A nanobody against the HTLV-1 RNase H domain, mutant by mutant

The target is the RNase H type-1 domain of the Gag-Pro-Pol polyprotein from human T-cell leukemia virus 1.

Target sequence: INTAPCLFSDGSTSRAAYILWDKQILSQRSFPLPPPHKSAQRAELLGLLHGLSSARSWRCLNIFLDSKYLYHYLRTLALGTFQGRSSQAPFQALLPRLLSRKVVYLHHVRSHTNLPDPISRLNALTDALLITPVL

Starting nanobody, numbered sequentially along the chain: QVQLVESGGGLVQAGGSLRLSCAASGFTFELSAMAWYRQAPGKQRELVAAIDVFGDPAYADFVKGRFTISRGNAKNTVYLQMNSLSVEDTAVYYCATNDHRGDTDEYNYWGQGTQVTVSS

Co-folded model of the target and the binder:
């Protein structure tokens, strides 16, 4: 694991969540979503968007995503293959918050593995925020 | 301070069109969900259309393809294009937002509304 700070995001059909971590948890949030509810992948993307906005001072970061769909979406965005798509509203909000960084390391982490390493534990905590919000 | 200011309402003949606008300020617009509600005299306020942060719309069943919600993040404005209007569409139309900073799944900030009147 490199030394850059970490952002974890996750979502359900009704909630979004993120954790900011650098040697310790610096911030964690979970928030409910108003209608319409679209998908867990869209909710995770919203959590990511809010997490990036909260971490605007981070020049380099690791992003950890639970959703394979969102992981592929961001990799495709980084490679520029989404250029010219007319329905790119997530692109409008997300891209400036990614391009302002010097380096972004993108990772896909599976949920519910019960692996003991810190990354797996932080991902599991982010998922847990979707079920029972902590103050 | 959150402000939502609707405009574009007025009197229109049945079958006609109107375009409503809602200018937003005091919050991070591109991080917020937006919606249009309406209230006719003697009725409860009802959702017309909503658009999430990503521009994905949802519509009430009574819209039946006649209305289109959209958002212009560069102008901090949400729109409602209303076509094929009928007398049943007469109502005060309200803009609403959830900025995702509170712990609520409701639209919690509201404009003053704009009157839409459809005559036969």
């Amino acid at each position: 694991i490199n030394t850059a700070p970490c952002l974890f995001s996750d979502g359900s059909t009704s909630r979004a969540a993120y954790i900011l971590w650098d040697k310790q948890i610096l911030s964690q949030r979970s928030f409910p979503l108003p209608p319409p509810h679209k998908s867990a992948q869209r909710a995770e993307l919203l959590g990511l968007l809010h997490g990036l906005s909260s971490a605007r001072s981070w020049r380099c970061l690791n992003i950890f995503l639970d959703s394979k769909y969102l992981y592929h979406y961001l990799r495709t965005l980084a490679l520029g293959t989404f250029q010219g798509r007319s329905s790119q509203a997530p692109f409008q909000a997300l891209l400036p918050r990614l391009l302002s960084r010097k380096v972004v390391y993108l990772h896909h982490v599976r949920s519910h593995t019960n692996l003991p390493d810190p990354i797996s534990r932080l991902n599991a905590l982010t998922d847990a925020l979707l079920i029972t919000p902590v103050l | 301070q959150v402000q939502l200011v609707e405009s574009g309402g007025g009197l229109v003949q049945a079958g006609g069109s109107l375009r409503l606008s809602c200018a937003a300020s005091g919050f991070t617009f591109e991080l917020s969900a937006m919606a249009w509600y309406r209230q006719a005299p003697g009725k409860q306020r009802e959702l017309v259309a909503a658009i999430d942060v990503f521009g994905d719309p949802a519509y009430a069943d009574f819209v039946k393809g006649r209305f289109t919600i959209s958002r212009g993040n560069a102008k901090n404005t949400v729109y409602l294009q209303m076509n094929s209007l009928s007398v049943e569409d007469t109502a005060v139309y309200y803009c609403a937002t959830n900025d995702h900073r509170g712990d609520t799944d409701e639209y919690n900030y509201w404009g003053q509304g704009t009157q839409v009147t459809v005559s036969s």

Every structure here is a computed model of the two proteins together, so the binding outcomes are predictions rather than measurements.

What does T104L, in the binder's CDR3 loop, do?

Prediction: The mutant scores below the starting design, which remains the incumbent. Threonine only grazes target P32, and leucine does the same, so the greasier side chain seems to find nothing to bury itself against. Elsewhere, binder D52 replaces A50 against target P36. These small shifts do not clearly explain the drop.

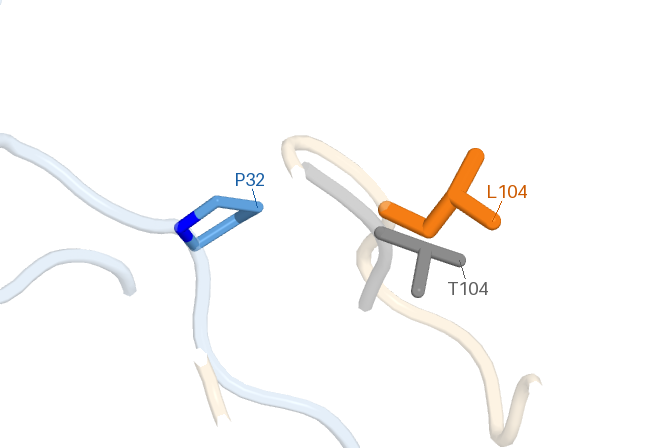
T104L beside target P32, with the old side chain in gray, the new one in orange and the target in blue. Here and below, any dashes link polar atoms that lie close in one sampled model; some don't hold up in repeat predictions, and the text doesn't count them.

What happens when S32Y in CDR1 is combined with V53P and P57T in CDR2?

Prediction: This mutant outperforms the start in silico and becomes the incumbent. Binder S32 has no lasting partner, whereas tyrosine reaches target H50. Proline at 53 keeps valine's contact with target L46 and adds P90, while T57 just brushes target P36. Binder F54 also picks up target Q88 and F91, though a few contacts around target P34 and P36 are lost. Broader packing against the target's helices may explain the gain, but no single swap can take the credit.

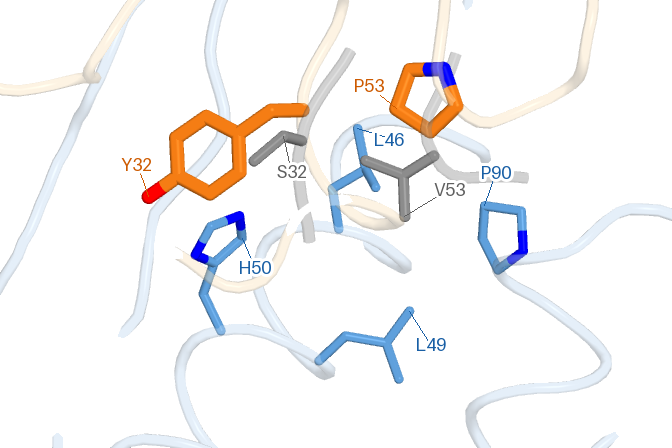
V53P and S32Y with target L46, L49, H50 and P90.

How does reversing a CDR3 charge with D105K play out?

Prediction: It scores slightly above the incumbent and is carried forward. Aspartate skims the target loop from P32 to P35, and the longer lysine skims the same stretch plus S14. No salt bridge appears, and the contacts offer little explanation for the small gain.

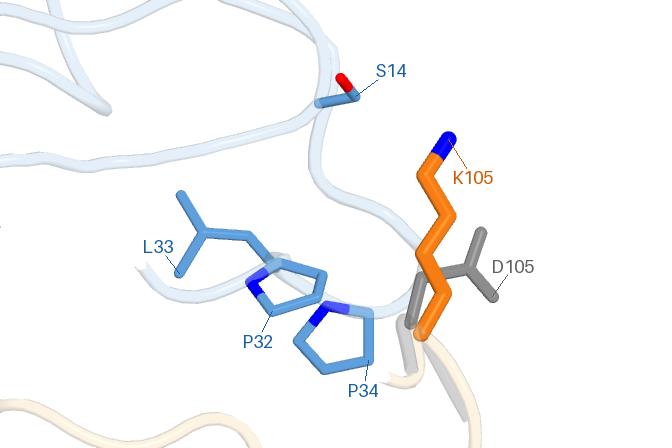
D105K with target S14, P32, L33 and P34.

What about F54Q, exchanging a ring for an amide in CDR2?

Prediction: The swap is predicted to impair binding and is dropped. Phenylalanine lies against target R42, L45, L46, Q88, P90 and F91, a largely nonpolar patch. Glutamine keeps part of that packing and makes hydrogen bonds to the target backbone, but lets go of Q88 and F91. The patch appears to suit a broad hydrophobic ring better than a flexible polar group.

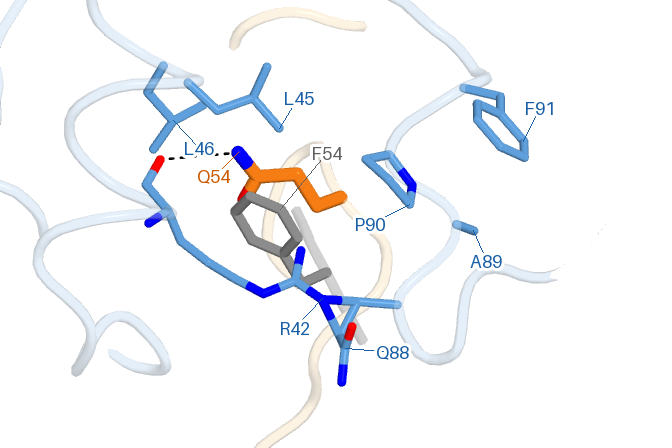
F54Q among target R42, L45, L46, Q88, P90 and F91.

Does T28D, in CDR1, make a difference?

Prediction: It slightly outperforms the incumbent in silico and takes its place. Threonine hardly reaches target R97, whereas aspartate forms a salt bridge with it and a hydrogen bond to target S53. A carboxylate is a natural partner for both. In exchange, binder P53 leaves target P90 and binder F54 loses its backbone hydrogen bond to target Q88, which may be why the benefit is small.

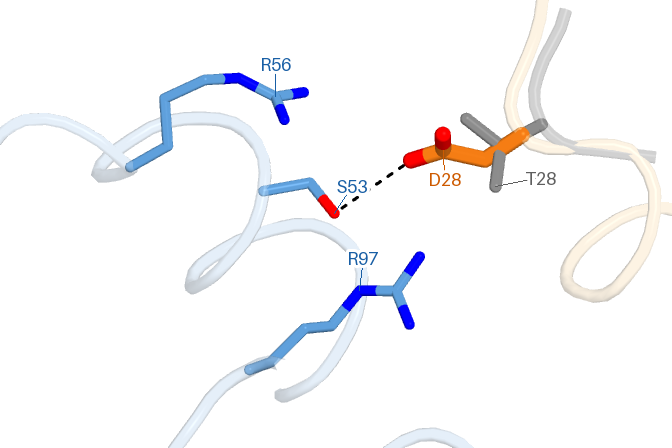
T28D with target S53, R56 and R97.

What follows from E30D, two positions along the same loop?

Prediction: The mutant underperforms in silico, so E30 stays. Glutamate forms a salt bridge with target R97, while aspartate rests against target A89 instead. The charge is the same, so the likely problem is reach, as aspartate is one methylene shorter. The hydrogen bond from binder D28 to target S53 and the contact of binder L31 with target H50 also disappear.

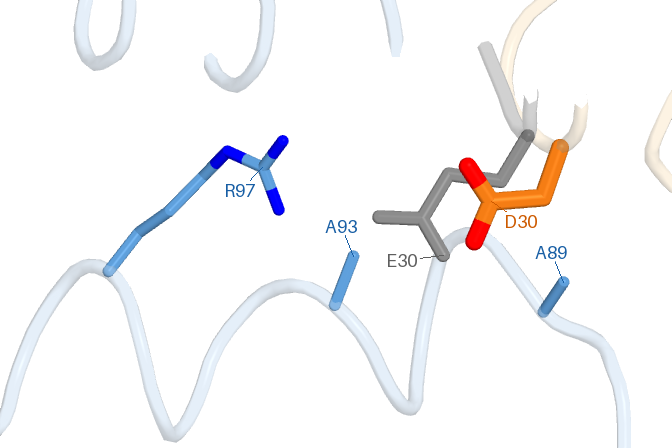
E30D with target A89, A93 and R97.

How do the CDR3 swaps H100G, D103E and K105D fare together?

Prediction: They score far below the incumbent and are not kept. Binder H100 packs against target F31 and H50 and makes a backbone hydrogen bond to R29, but glycine manages only glancing contacts. At 103, glutamate gives up aspartate's salt bridge to target R15 and lies loosely by the target's C-terminus. Binder D105 takes over that bridge, yet binder N98 and Y107 both come away from target P34. The loop seems to settle differently, and this mutant alone cannot apportion the blame.

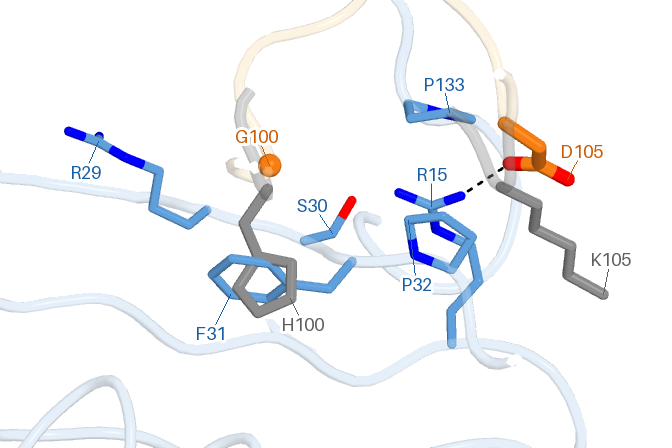
H100G and K105D near target R15, R29, F31 and P32, with the old binder laid onto the new pose.

What is the effect of L31N in CDR1?

Prediction: It is predicted to impair binding severely, and the incumbent stands. Leucine nestles against L49 and H50 on a target helix. With asparagine, the nanobody cannot be placed reliably, so there are no new contacts to interpret. The two side chains are similar in size, which suggests that leucine's nonpolar surface matters here.

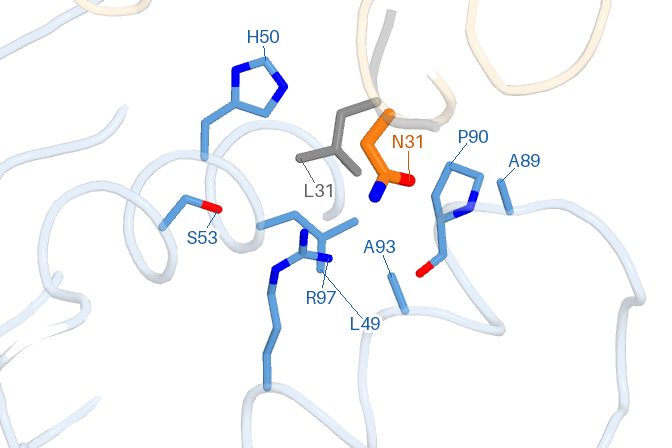
L31N with target L49, H50, S53, P90 and R97.

And if L31N comes with A33Y in CDR1 and F54S in CDR2?

Prediction: This mutant also scores far below the incumbent and is set aside. In the incumbent, L31 meets target L49 and H50, A33 meets target P34, and F54 covers the patch around target L46 and P90. The mutant has no dependable modelled position. Making both hydrophobic anchors polar is a plausible cause, while the effect of the bulky tyrosine cannot be separated out.

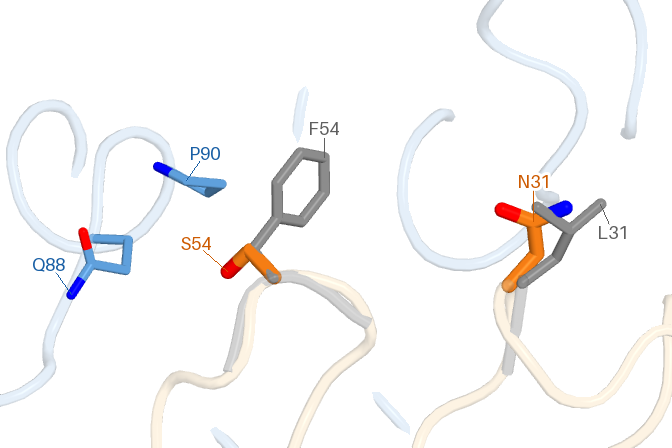
F54S and L31N with target Q88 and P90, the old binder superimposed on the new pose.

What comes of changing CDR2 with P53Y, F54E and D56W?

Prediction: The trio underperforms the incumbent in silico and goes no further. Tyrosine at 53 keeps target L46, adds R42 and P90, and hydrogen-bonds to the R42 backbone. Tryptophan at 56 leans on target R42 but cannot form aspartate's salt bridge, which passes to binder E54. That glutamate loses phenylalanine's contacts with target L45, L46, Q88 and F91. The new contacts apparently fail to repay the lost packing, in line with F54Q, though any of the swaps could contribute.

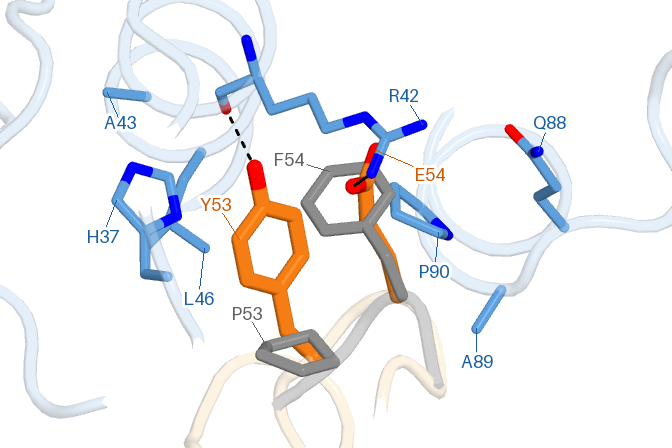
F54E and P53Y with target R42, L46, Q88 and P90.

How does a swap in each CDR, L31N with F54D and D103L, turn out?

Prediction: It scores far below the incumbent, which is retained. The swaps put polar groups where binder L31 and F54 pack against the target's helices, and remove the charge that pairs binder D103 with target R15. The modelled complex is too uncertain to show what replaces those contacts. L31N alone already causes a large drop, so little can be concluded about the other two.

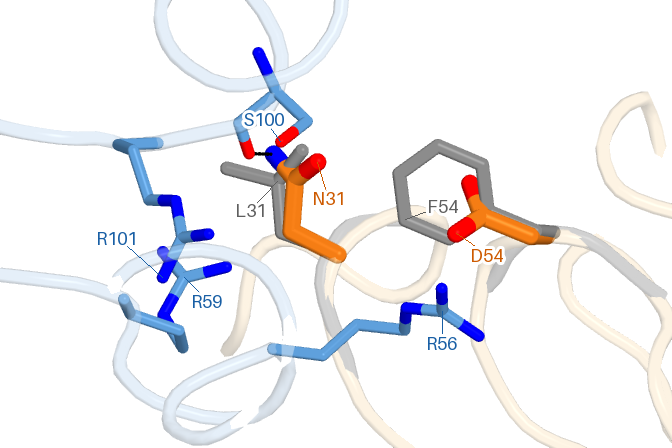
L31N and F54D with target R56, R59, S100 and R101, the old binder overlaid on the new pose.

What about nonpolar replacements across the three loops, with L31F, P53I and Y107V?

Prediction: The mutant underperforms by a wide margin in silico and is discarded. In the incumbent, L31 and P53 sit against the target helix bearing L46, L49 and H50, while Y107 rests on target P34 and hydrogen-bonds to the P35 backbone. No trustworthy arrangement emerges for the mutant. Valine lacks tyrosine's reach and hydroxyl, and the other swaps change shape, so hydrophobicity alone is probably not enough.

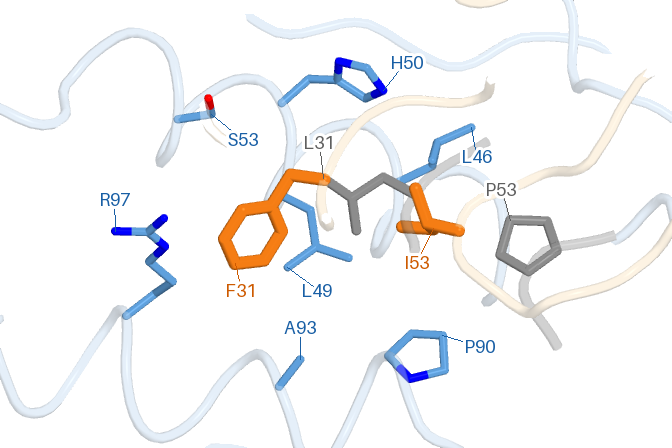
L31F and P53I with target L46, L49, H50 and P90.

Where does N98M, in CDR3, land?

Prediction: It scores far below the incumbent, so N98 stays. Asparagine touches target P34, and methionine touches both P32 and P34. Further along the loop, however, binder H100 loses its backbone hydrogen bond to target R29, and binder D103 loses its salt bridge to target R15. The longer side chain may push CDR3 out of position, a cost that a new salt bridge between binder D52 and target K38 does not appear to cover.

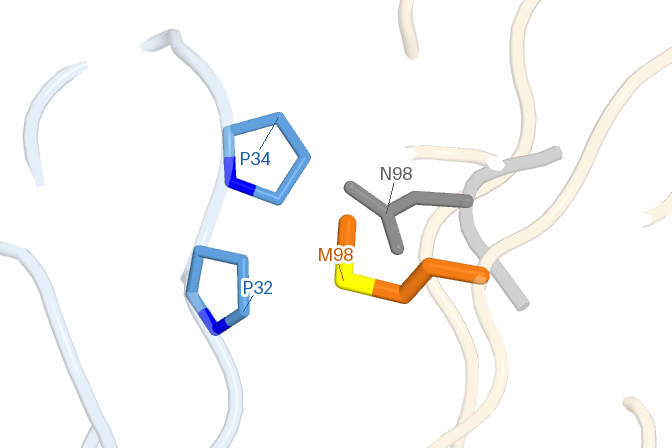
N98M with target P32 and P34.

What does H100G do on its own?

Prediction: It is predicted to impair binding, and the histidine is kept. Without the ring, packing against target F31 and H50 gives way to faint contact along target R29 to P32, and the backbone hydrogen bond to R29 is gone. Binder R101 also ends up near target R29, positive charge beside positive charge. Histidine probably both fills this spot and steadies the loop. The drop is smaller than when D103E and K105D accompany the swap, suggesting that the pair adds a cost in that setting.

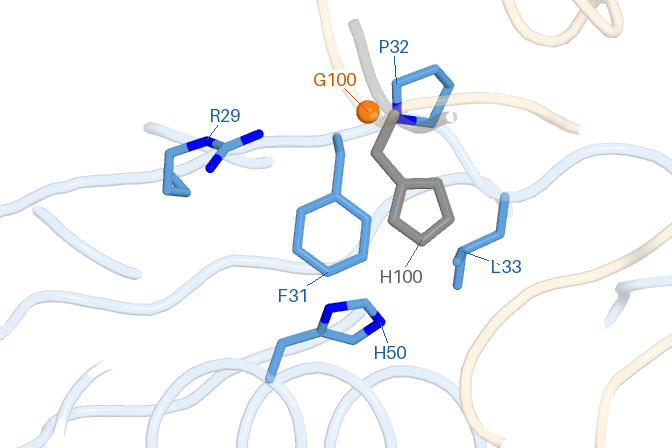
H100G with target R29, F31, P32, L33 and H50.

The best design overall is the mutant that adds T28D to S32Y, V53P, P57T and D105K. It scores far above the start, and its interface is modelled with confidence.

Final sequence: QVQLVESGGGLVQAGGSLRLSCAASGFDFELYAMAWYRQAPGKQRELVAAIDPFGDTAYADFVKGRFTISRGNAKNTVYLQMNSLSVEDTAVYYCATNDHRGDTKEYNYWGQGTQVTVSS

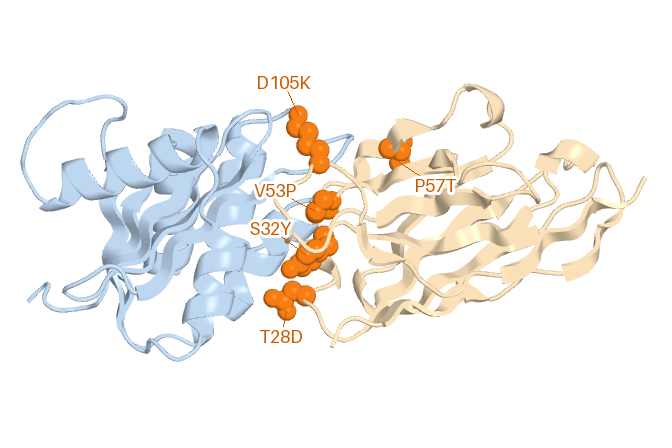
The whole final complex, with the target in pale blue, the binder in pale orange and the side chains that differ from the start as orange spheres.

Against this target, the predictions favor hydrophobic anchors on the helices: leucine at binder position 31 for target L49 and H50, and phenylalanine at 54 for the patch around target L45, L46, P90 and F91. Binder Y32 and P53 extend that packing, although they are favored only as a group with T57. Around this core, the models pair acidic side chains with target arginines: binder D28 and the longer E30 with R97, D56 with R42, and D103 with R15.

In CDR3, the predictions favor a compact asparagine at 98 beside target P34 and histidine at 100 against target F31 and H50, with a slight preference for lysine at 105. Binder Y107 supplies further contact at target P34 and P35. The changes to avoid, on these predictions, are polar replacements at 31 or 54, a shorter acid at 30, glycine at 100, and extra bulk that gains a local contact while costing the loop its existing hydrogen bond and salt bridge.